# Designing a minibinder against Bro11

The target was Bro11, from Ascovirus.

Target sequence: MVSLITDRYVWNDEDSEVQILQIQRNKRTTDSVPVFNYDYYIPAEQVANILGYEDTTLAIERHVNIRLVRLWGHLMSMLKNSSDKTLKESYDALSVPSHWRFDTRFVSVVGVYALIVHSDNATRADDFHTWFFDSVLSNVISSTTMRDIMLGIFDR

Starting binder: NFEFLKNLSPSTLYRIYKEFKDAFLQAMKRILEAIDSGDESAITEEDLEILEEFFEFFKFYLPVLAEQ

All structures and outcomes here were computed, not measured.

## 1. I31L+I35K

Carrying I31L+I35K, the binder was predicted to attach far less firmly than the starting design, which remained the current lead. Both replacements lay in helix 2. Binder I35 had rested against target N65, L68, I153 and F154. The lysine kept only I153, hydrogen bonding to its backbone, and approached target R67. Charge repulsion and lost packing probably outweighed the wider reach of binder L31, which added target I153 and F154 to its M150 contact.

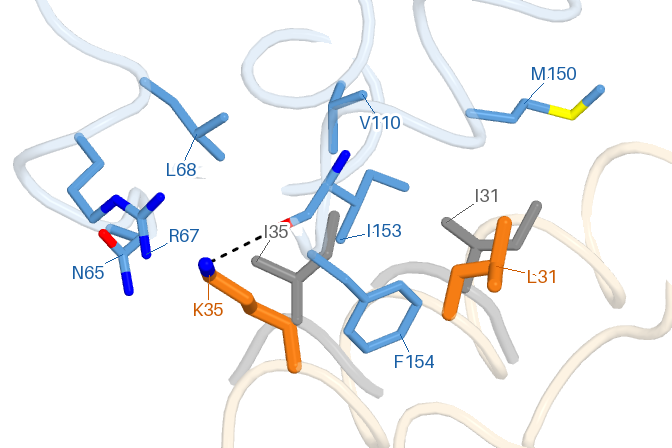
I35K and I31L near target R67, M150 and I153, with old side chains gray, new ones orange and target residues blue. Here and below, any dashes link polar atoms that lie close in one sampled model; a bond that most other predictions lack is treated as absent in the text.

## 2. K21G+A34G

The K21G+A34G mutant was expected to bind far less avidly than the current lead. In helix 2, binder K21 had touched target H129 and F133 and hydrogen bonded to T130, while binder A34 had grazed target F154. Neither glycine held a steady contact. Glycine also favors a flexible backbone, so the helix may have loosened.

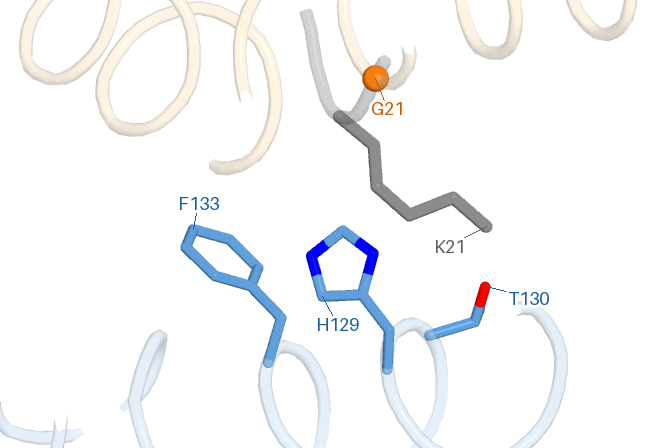
K21G beside target H129, T130 and F133.

## 3. A34L+I35N

With A34L+I35N, predicted affinity fell far below that of the current lead. No reliable binding arrangement emerged, so the new contacts were unknown. Polar asparagine may have been a poor substitute for isoleucine against target L68, I153 and F154, although the bulkier leucine next door could also have interfered.

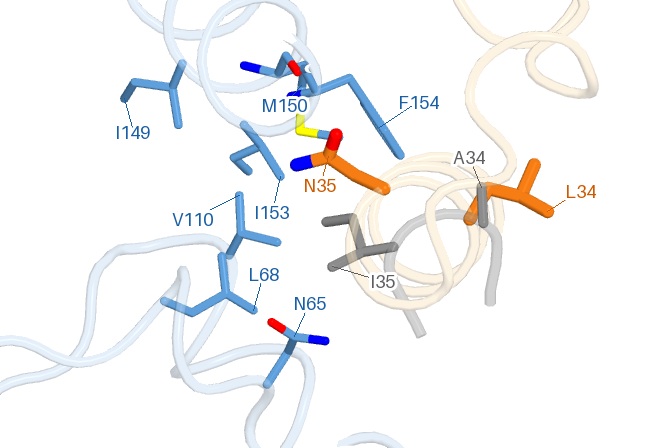
I35N and A34L laid onto the earlier design's pose, near target L68, I153 and F154.

## 4. Y17L+L32Y

The Y17L+L32Y mutant showed far weaker computed binding than the current lead and could not be placed with confidence. In helix 2, binder Y17 had hydrogen bonded to target D134, which a leucine side chain cannot do. Binder L32 had nestled among target V110, Y113 and A114, where tyrosine was perhaps too large.

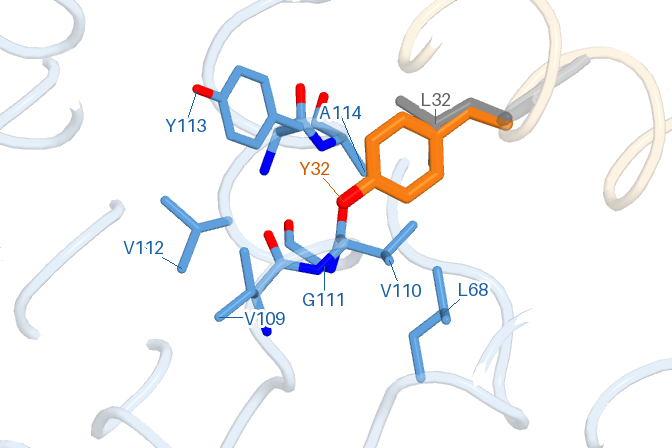
L32Y laid onto the earlier design's pose, near target V110, Y113 and A114.

## 5. L32E+E40Q

In the prediction, L32E+E40Q rendered the binder far less sticky than the current lead. Its placement was uncertain, but burying a glutamate against target V110, Y113 and A114 would plausibly be costly. The other replacement removed the charge from binder E40, a loop residue that had leaned on target F154.

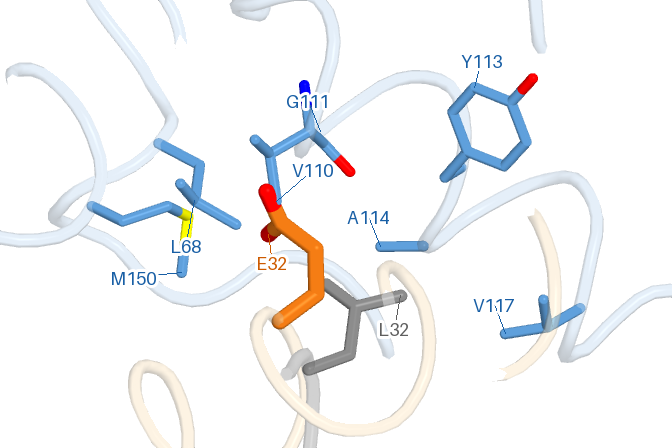
L32E laid onto the earlier design's pose, near target V110, Y113 and A114.

## 6. K21F+I31M+L32M

Modelling indicated that K21F+I31M+L32M greatly weakened the interface relative to the current lead, leaving no trustworthy geometry. Phenylalanine could not reproduce the hydrogen bond from binder K21 to target T130. The methionines preserved hydrophobicity at positions that had faced target M150 and Y113, but their longer, more flexible chains may have fitted poorly.

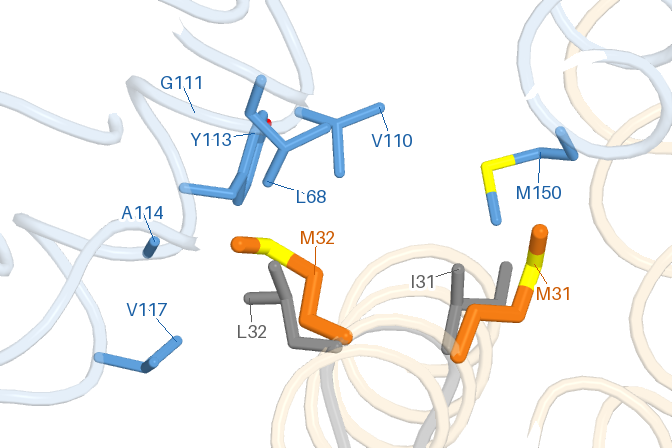
L32M and I31M laid onto the earlier design's pose, near target V110, Y113 and M150.

## 7. I35V+F55L

Carrying I35V+F55L, the binder was predicted to attach more firmly, and it became the current lead. Binder V35 retained target N65, L68 and I153, gave up F154, and made a backbone hydrogen bond to N65. In helix 3, binder L55 kept target M146 and exchanged I141 and S143 for L137. Binder M28 and L51 both gained contact with target M150. Smaller hydrophobic side chains may have let the helices settle better, though neither replacement was tested alone.

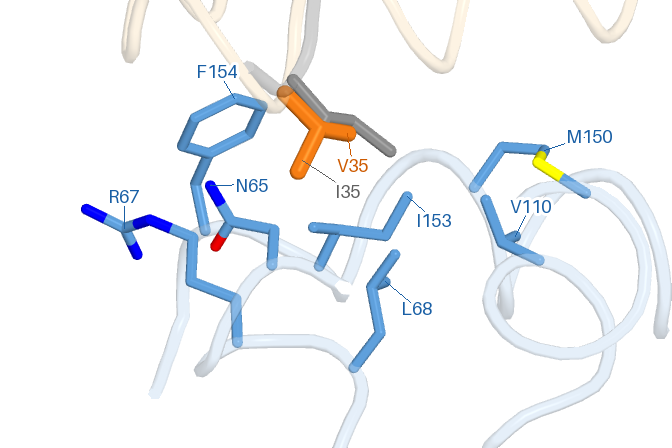
I35V among target N65, L68, I153 and F154.

## 8. L32M+L48E

The L32M+L48E mutant was expected to bind less avidly than the current lead. Binder M32 lacked the leucine's contact with target V110. In helix 3, binder L48 had covered target R147, M150 and L151, whereas glutamate kept only M150. The salt bridge from binder E45 to target R147 also vanished, so adding an acid near that arginine brought no new charge pair.

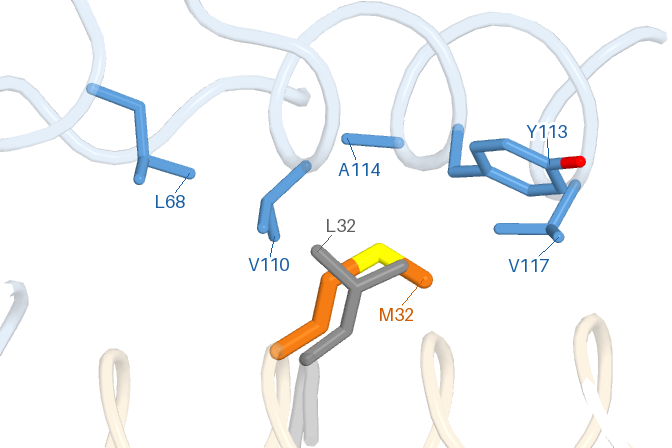
L32M beside target V110, Y113, A114 and V117.

## 9. L25V+E45L

With L25V+E45L, predicted affinity dropped far below that of the current lead. Binder L25, in helix 2, had pressed against target Y113 and H129, but the shorter valine only brushed V117 and H129. In helix 3, replacing binder E45 with leucine removed the salt bridge to target R147. Either loss could have mattered.

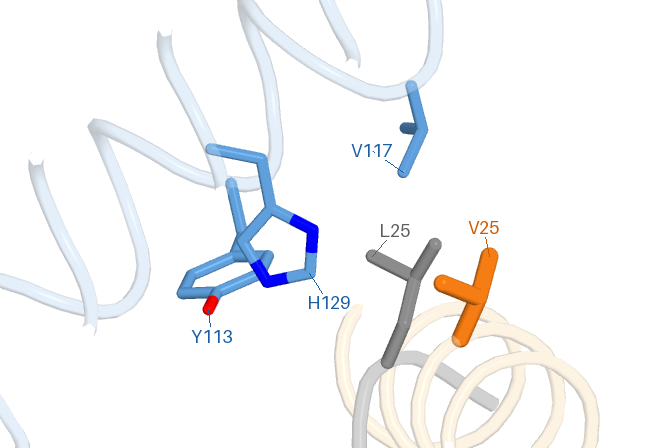
L25V beside target Y113, V117 and H129.

## 10. M28G+E52D

The M28G+E52D mutant showed far weaker computed binding than the current lead, with no dependable placement. Glycine deleted a helix 2 side chain that had spanned target V110, Y113 and M150. In helix 3, aspartate kept the charge of binder E52 but may have been too short to maintain its salt bridge with target R147.

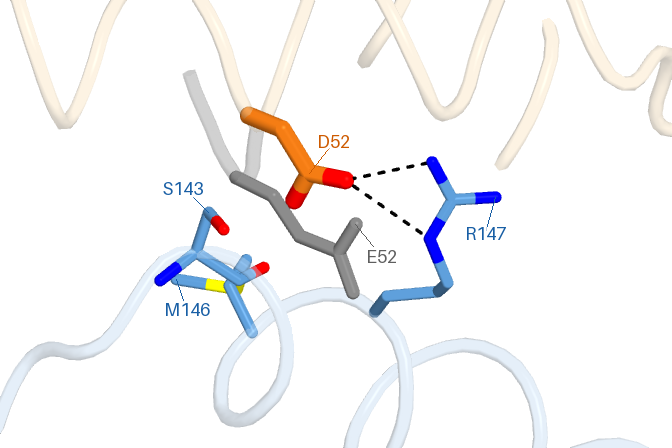
E52D near target S143, M146 and R147.

## 11. L48E+E49V

As modelled, L48E+E49V made the binder less sticky than the current lead. Binder E48 merely skimmed target R147, abandoning the leucine's packing on M150 and L151, and the salt bridge from binder E45 broke again. Binder E49 had hardly touched the target, and valine made no steady contact. Together with mutant 8, this suggested a preference for a hydrophobic residue at binder position 48.

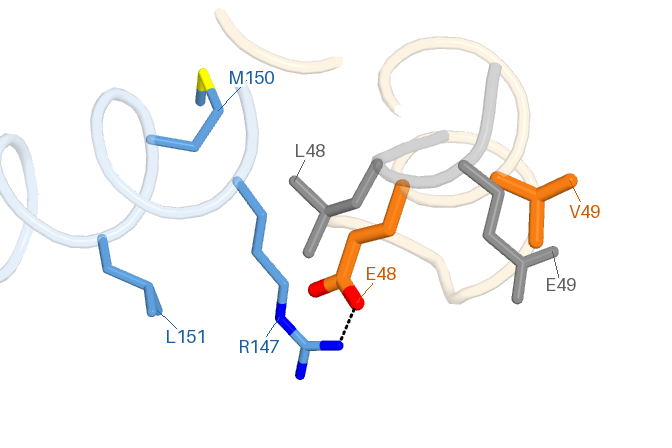
L48E and E49V near target R147, M150 and L151.

## 12. Y17T+L32M+E45A

Modelling indicated that Y17T+L32M+E45A left the interface far weaker than the current lead's. The new contacts could not be assigned reliably. Threonine was probably too short to inherit the tyrosine's hydrogen bond to target D134, and alanine could not form a salt bridge with target R147. The methionine's share of the loss remained unclear.

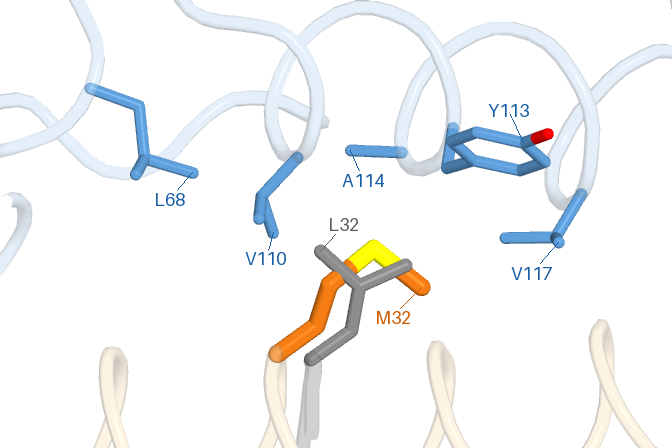
L32M near target V110, Y113 and A114.

## 13. R15K+E40K+L62K

Carrying R15K+E40K+L62K, the binder was predicted to attach more firmly, and all three replacements passed into the current lead. In the loop, binder K40 kept the contact with target F154 while adding a salt bridge to D155 and a hydrogen bond to the L151 backbone. A positive charge thus appeared to suit the neighboring acid.

In helix 3, binder K62 hydrogen bonded to target N139, which leucine had only grazed. Binder position 15, in helix 2, made no steady contact before or after. Elsewhere, binder K21 gained a salt bridge with target D126.

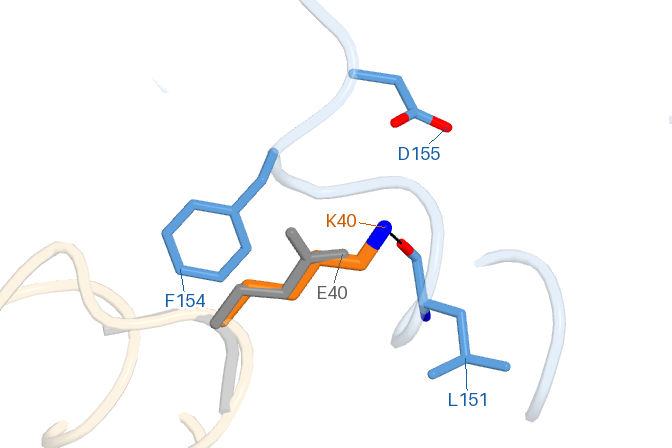
E40K beside target L151, F154 and D155.

## 14. L51A+F54Y

The L51A+F54Y mutant was expected to bind about as well as the current lead and was not kept. In helix 3, binder L51 had lain against target M146 and M150, but alanine scarcely reached M146. Binder Y54 preserved the ring's contact with target F133 and added packing and a hydrogen bond with H129. The gain and the loss may have cancelled.

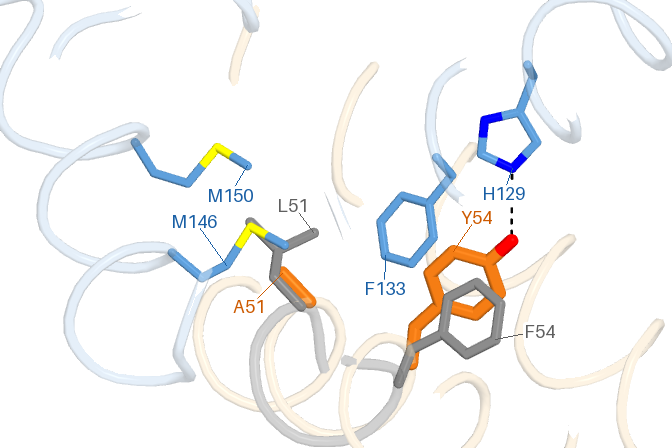
F54Y and L51A near target H129, F133, M146 and M150.

## 15. N7D+D39S+L51A

With N7D+D39S+L51A, predicted affinity was far lower than the current lead's. Alanine again surrendered packing on target M146 and M150, and binder K40 lost its hydrogen bond to the target L151 backbone. Binder position 7, in helix 1, still had no steady contact, and loop position 39 still just brushed target F154. These modest changes did not fully explain so large a drop.

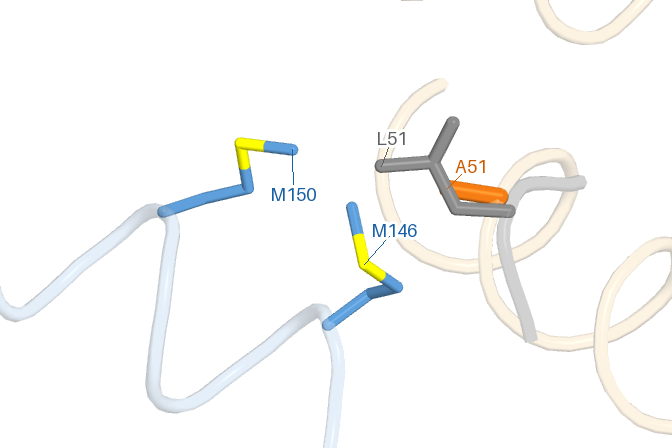
L51A beside target M146 and M150.

## 16. L25I+V35S+F58L

The L25I+V35S+F58L mutant showed weaker computed binding than the current lead. Binder S35 made a backbone hydrogen bond to target R67 but lost the valine's packing on N65, R67, L68 and I153. In helix 3, binder L58 retained target F133 while releasing D134 and S138. Binder K40 also lost its salt bridge. New contacts, including binder I25 against target H129, apparently did not compensate.

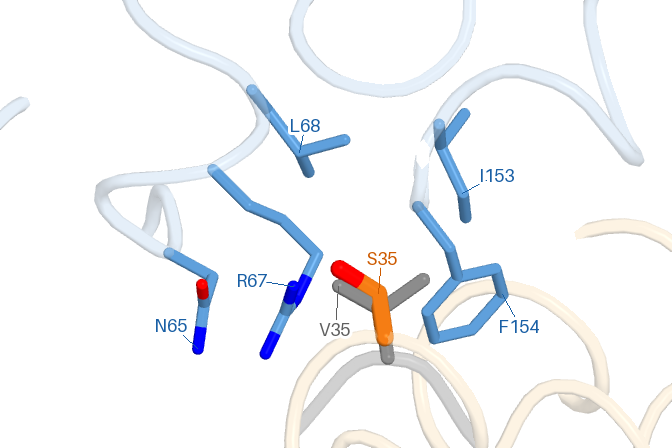
V35S among target N65, R67, L68 and I153.

## 17. L32H+L51R

In the prediction, L32H+L51R rendered the binder far less sticky than the current lead, and no convincing complex emerged. Both leucines had occupied largely hydrophobic sites, one around target V110 and Y113, the other on target M146 and M150. Polar histidine and charged arginine were probably costly to bury there.

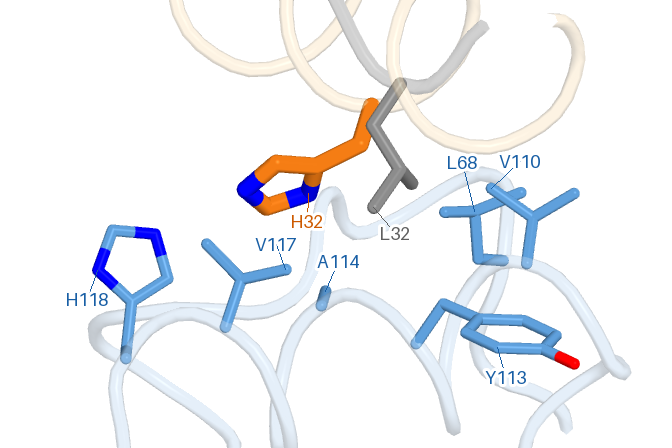
L32H near target V110, Y113, A114 and V117.

## 18. L32V+D39S

Modelling indicated that L32V+D39S strengthened the interface, and this mutant replaced the current lead. Binder V32 kept target Y113 and A114 but released V110 and V117. Meanwhile, binder I31 gained target V110, binder M28 gained target M146, and binder K21 packed against target T130. Serine, like the aspartate before it, only grazed target F154. The compact valine may have let helix 2 seat better, although a contribution from the serine could not be excluded.

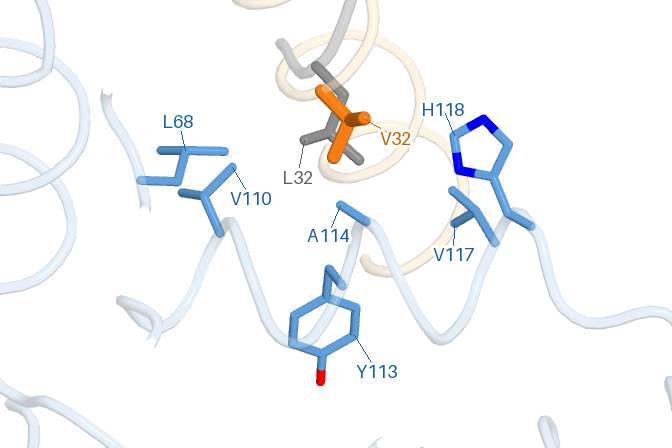
L32V near target V110, Y113, A114 and V117.

## The final design and its lessons

Mutant 18 was the best overall, with a confidently modelled interface and far stronger predicted binding than the start. It carried R15K+L32V+I35V+D39S+E40K+F55L+L62K.

Final binder: NFEFLKNLSPSTLYKIYKEFKDAFLQAMKRIVEAVDSGSKSAITEEDLEILEEFLEFFKFYKPVLAEQ

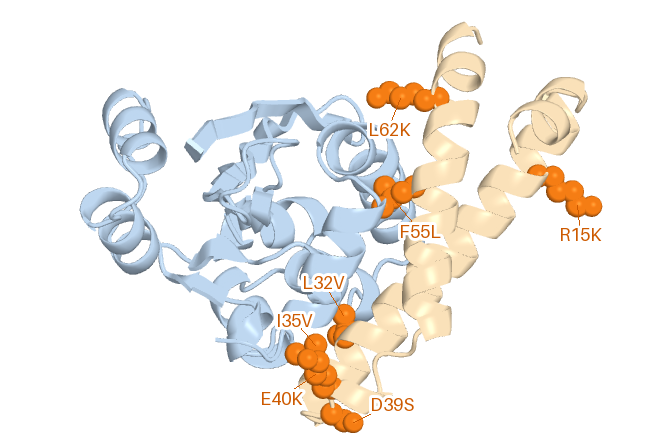
The final complex, with the target pale blue, the binder pale orange and side chains that differ from the start as orange spheres.

The predictions favored a hydrophobic face built from two binder helices. In helix 2, F24, L25, M28 and I31 covered the target surface around V110, Y113, F133 and M150. In helix 3, L48, L51, F54, L55 and F58 met target F133, M146, M150 and L151. Designs with valine at binder positions 32 and 35 fared best.

Around that face, the predictions favored long polar side chains with matching partners. Binder Y17 and K21 hydrogen bonded to target D134 and T130, binder E45 and E52 paired with target R147, and binder K40 and K62 reached target D155 and N139.

Because replacements always came in groups, preferences at single positions remained inferences. On the binder, the predictions argued against large, flexible or polar residues at 32, polar or charged ones at 35, glutamate at 48, glycine in helix 2, and removing or shortening the acids that paired with target R147.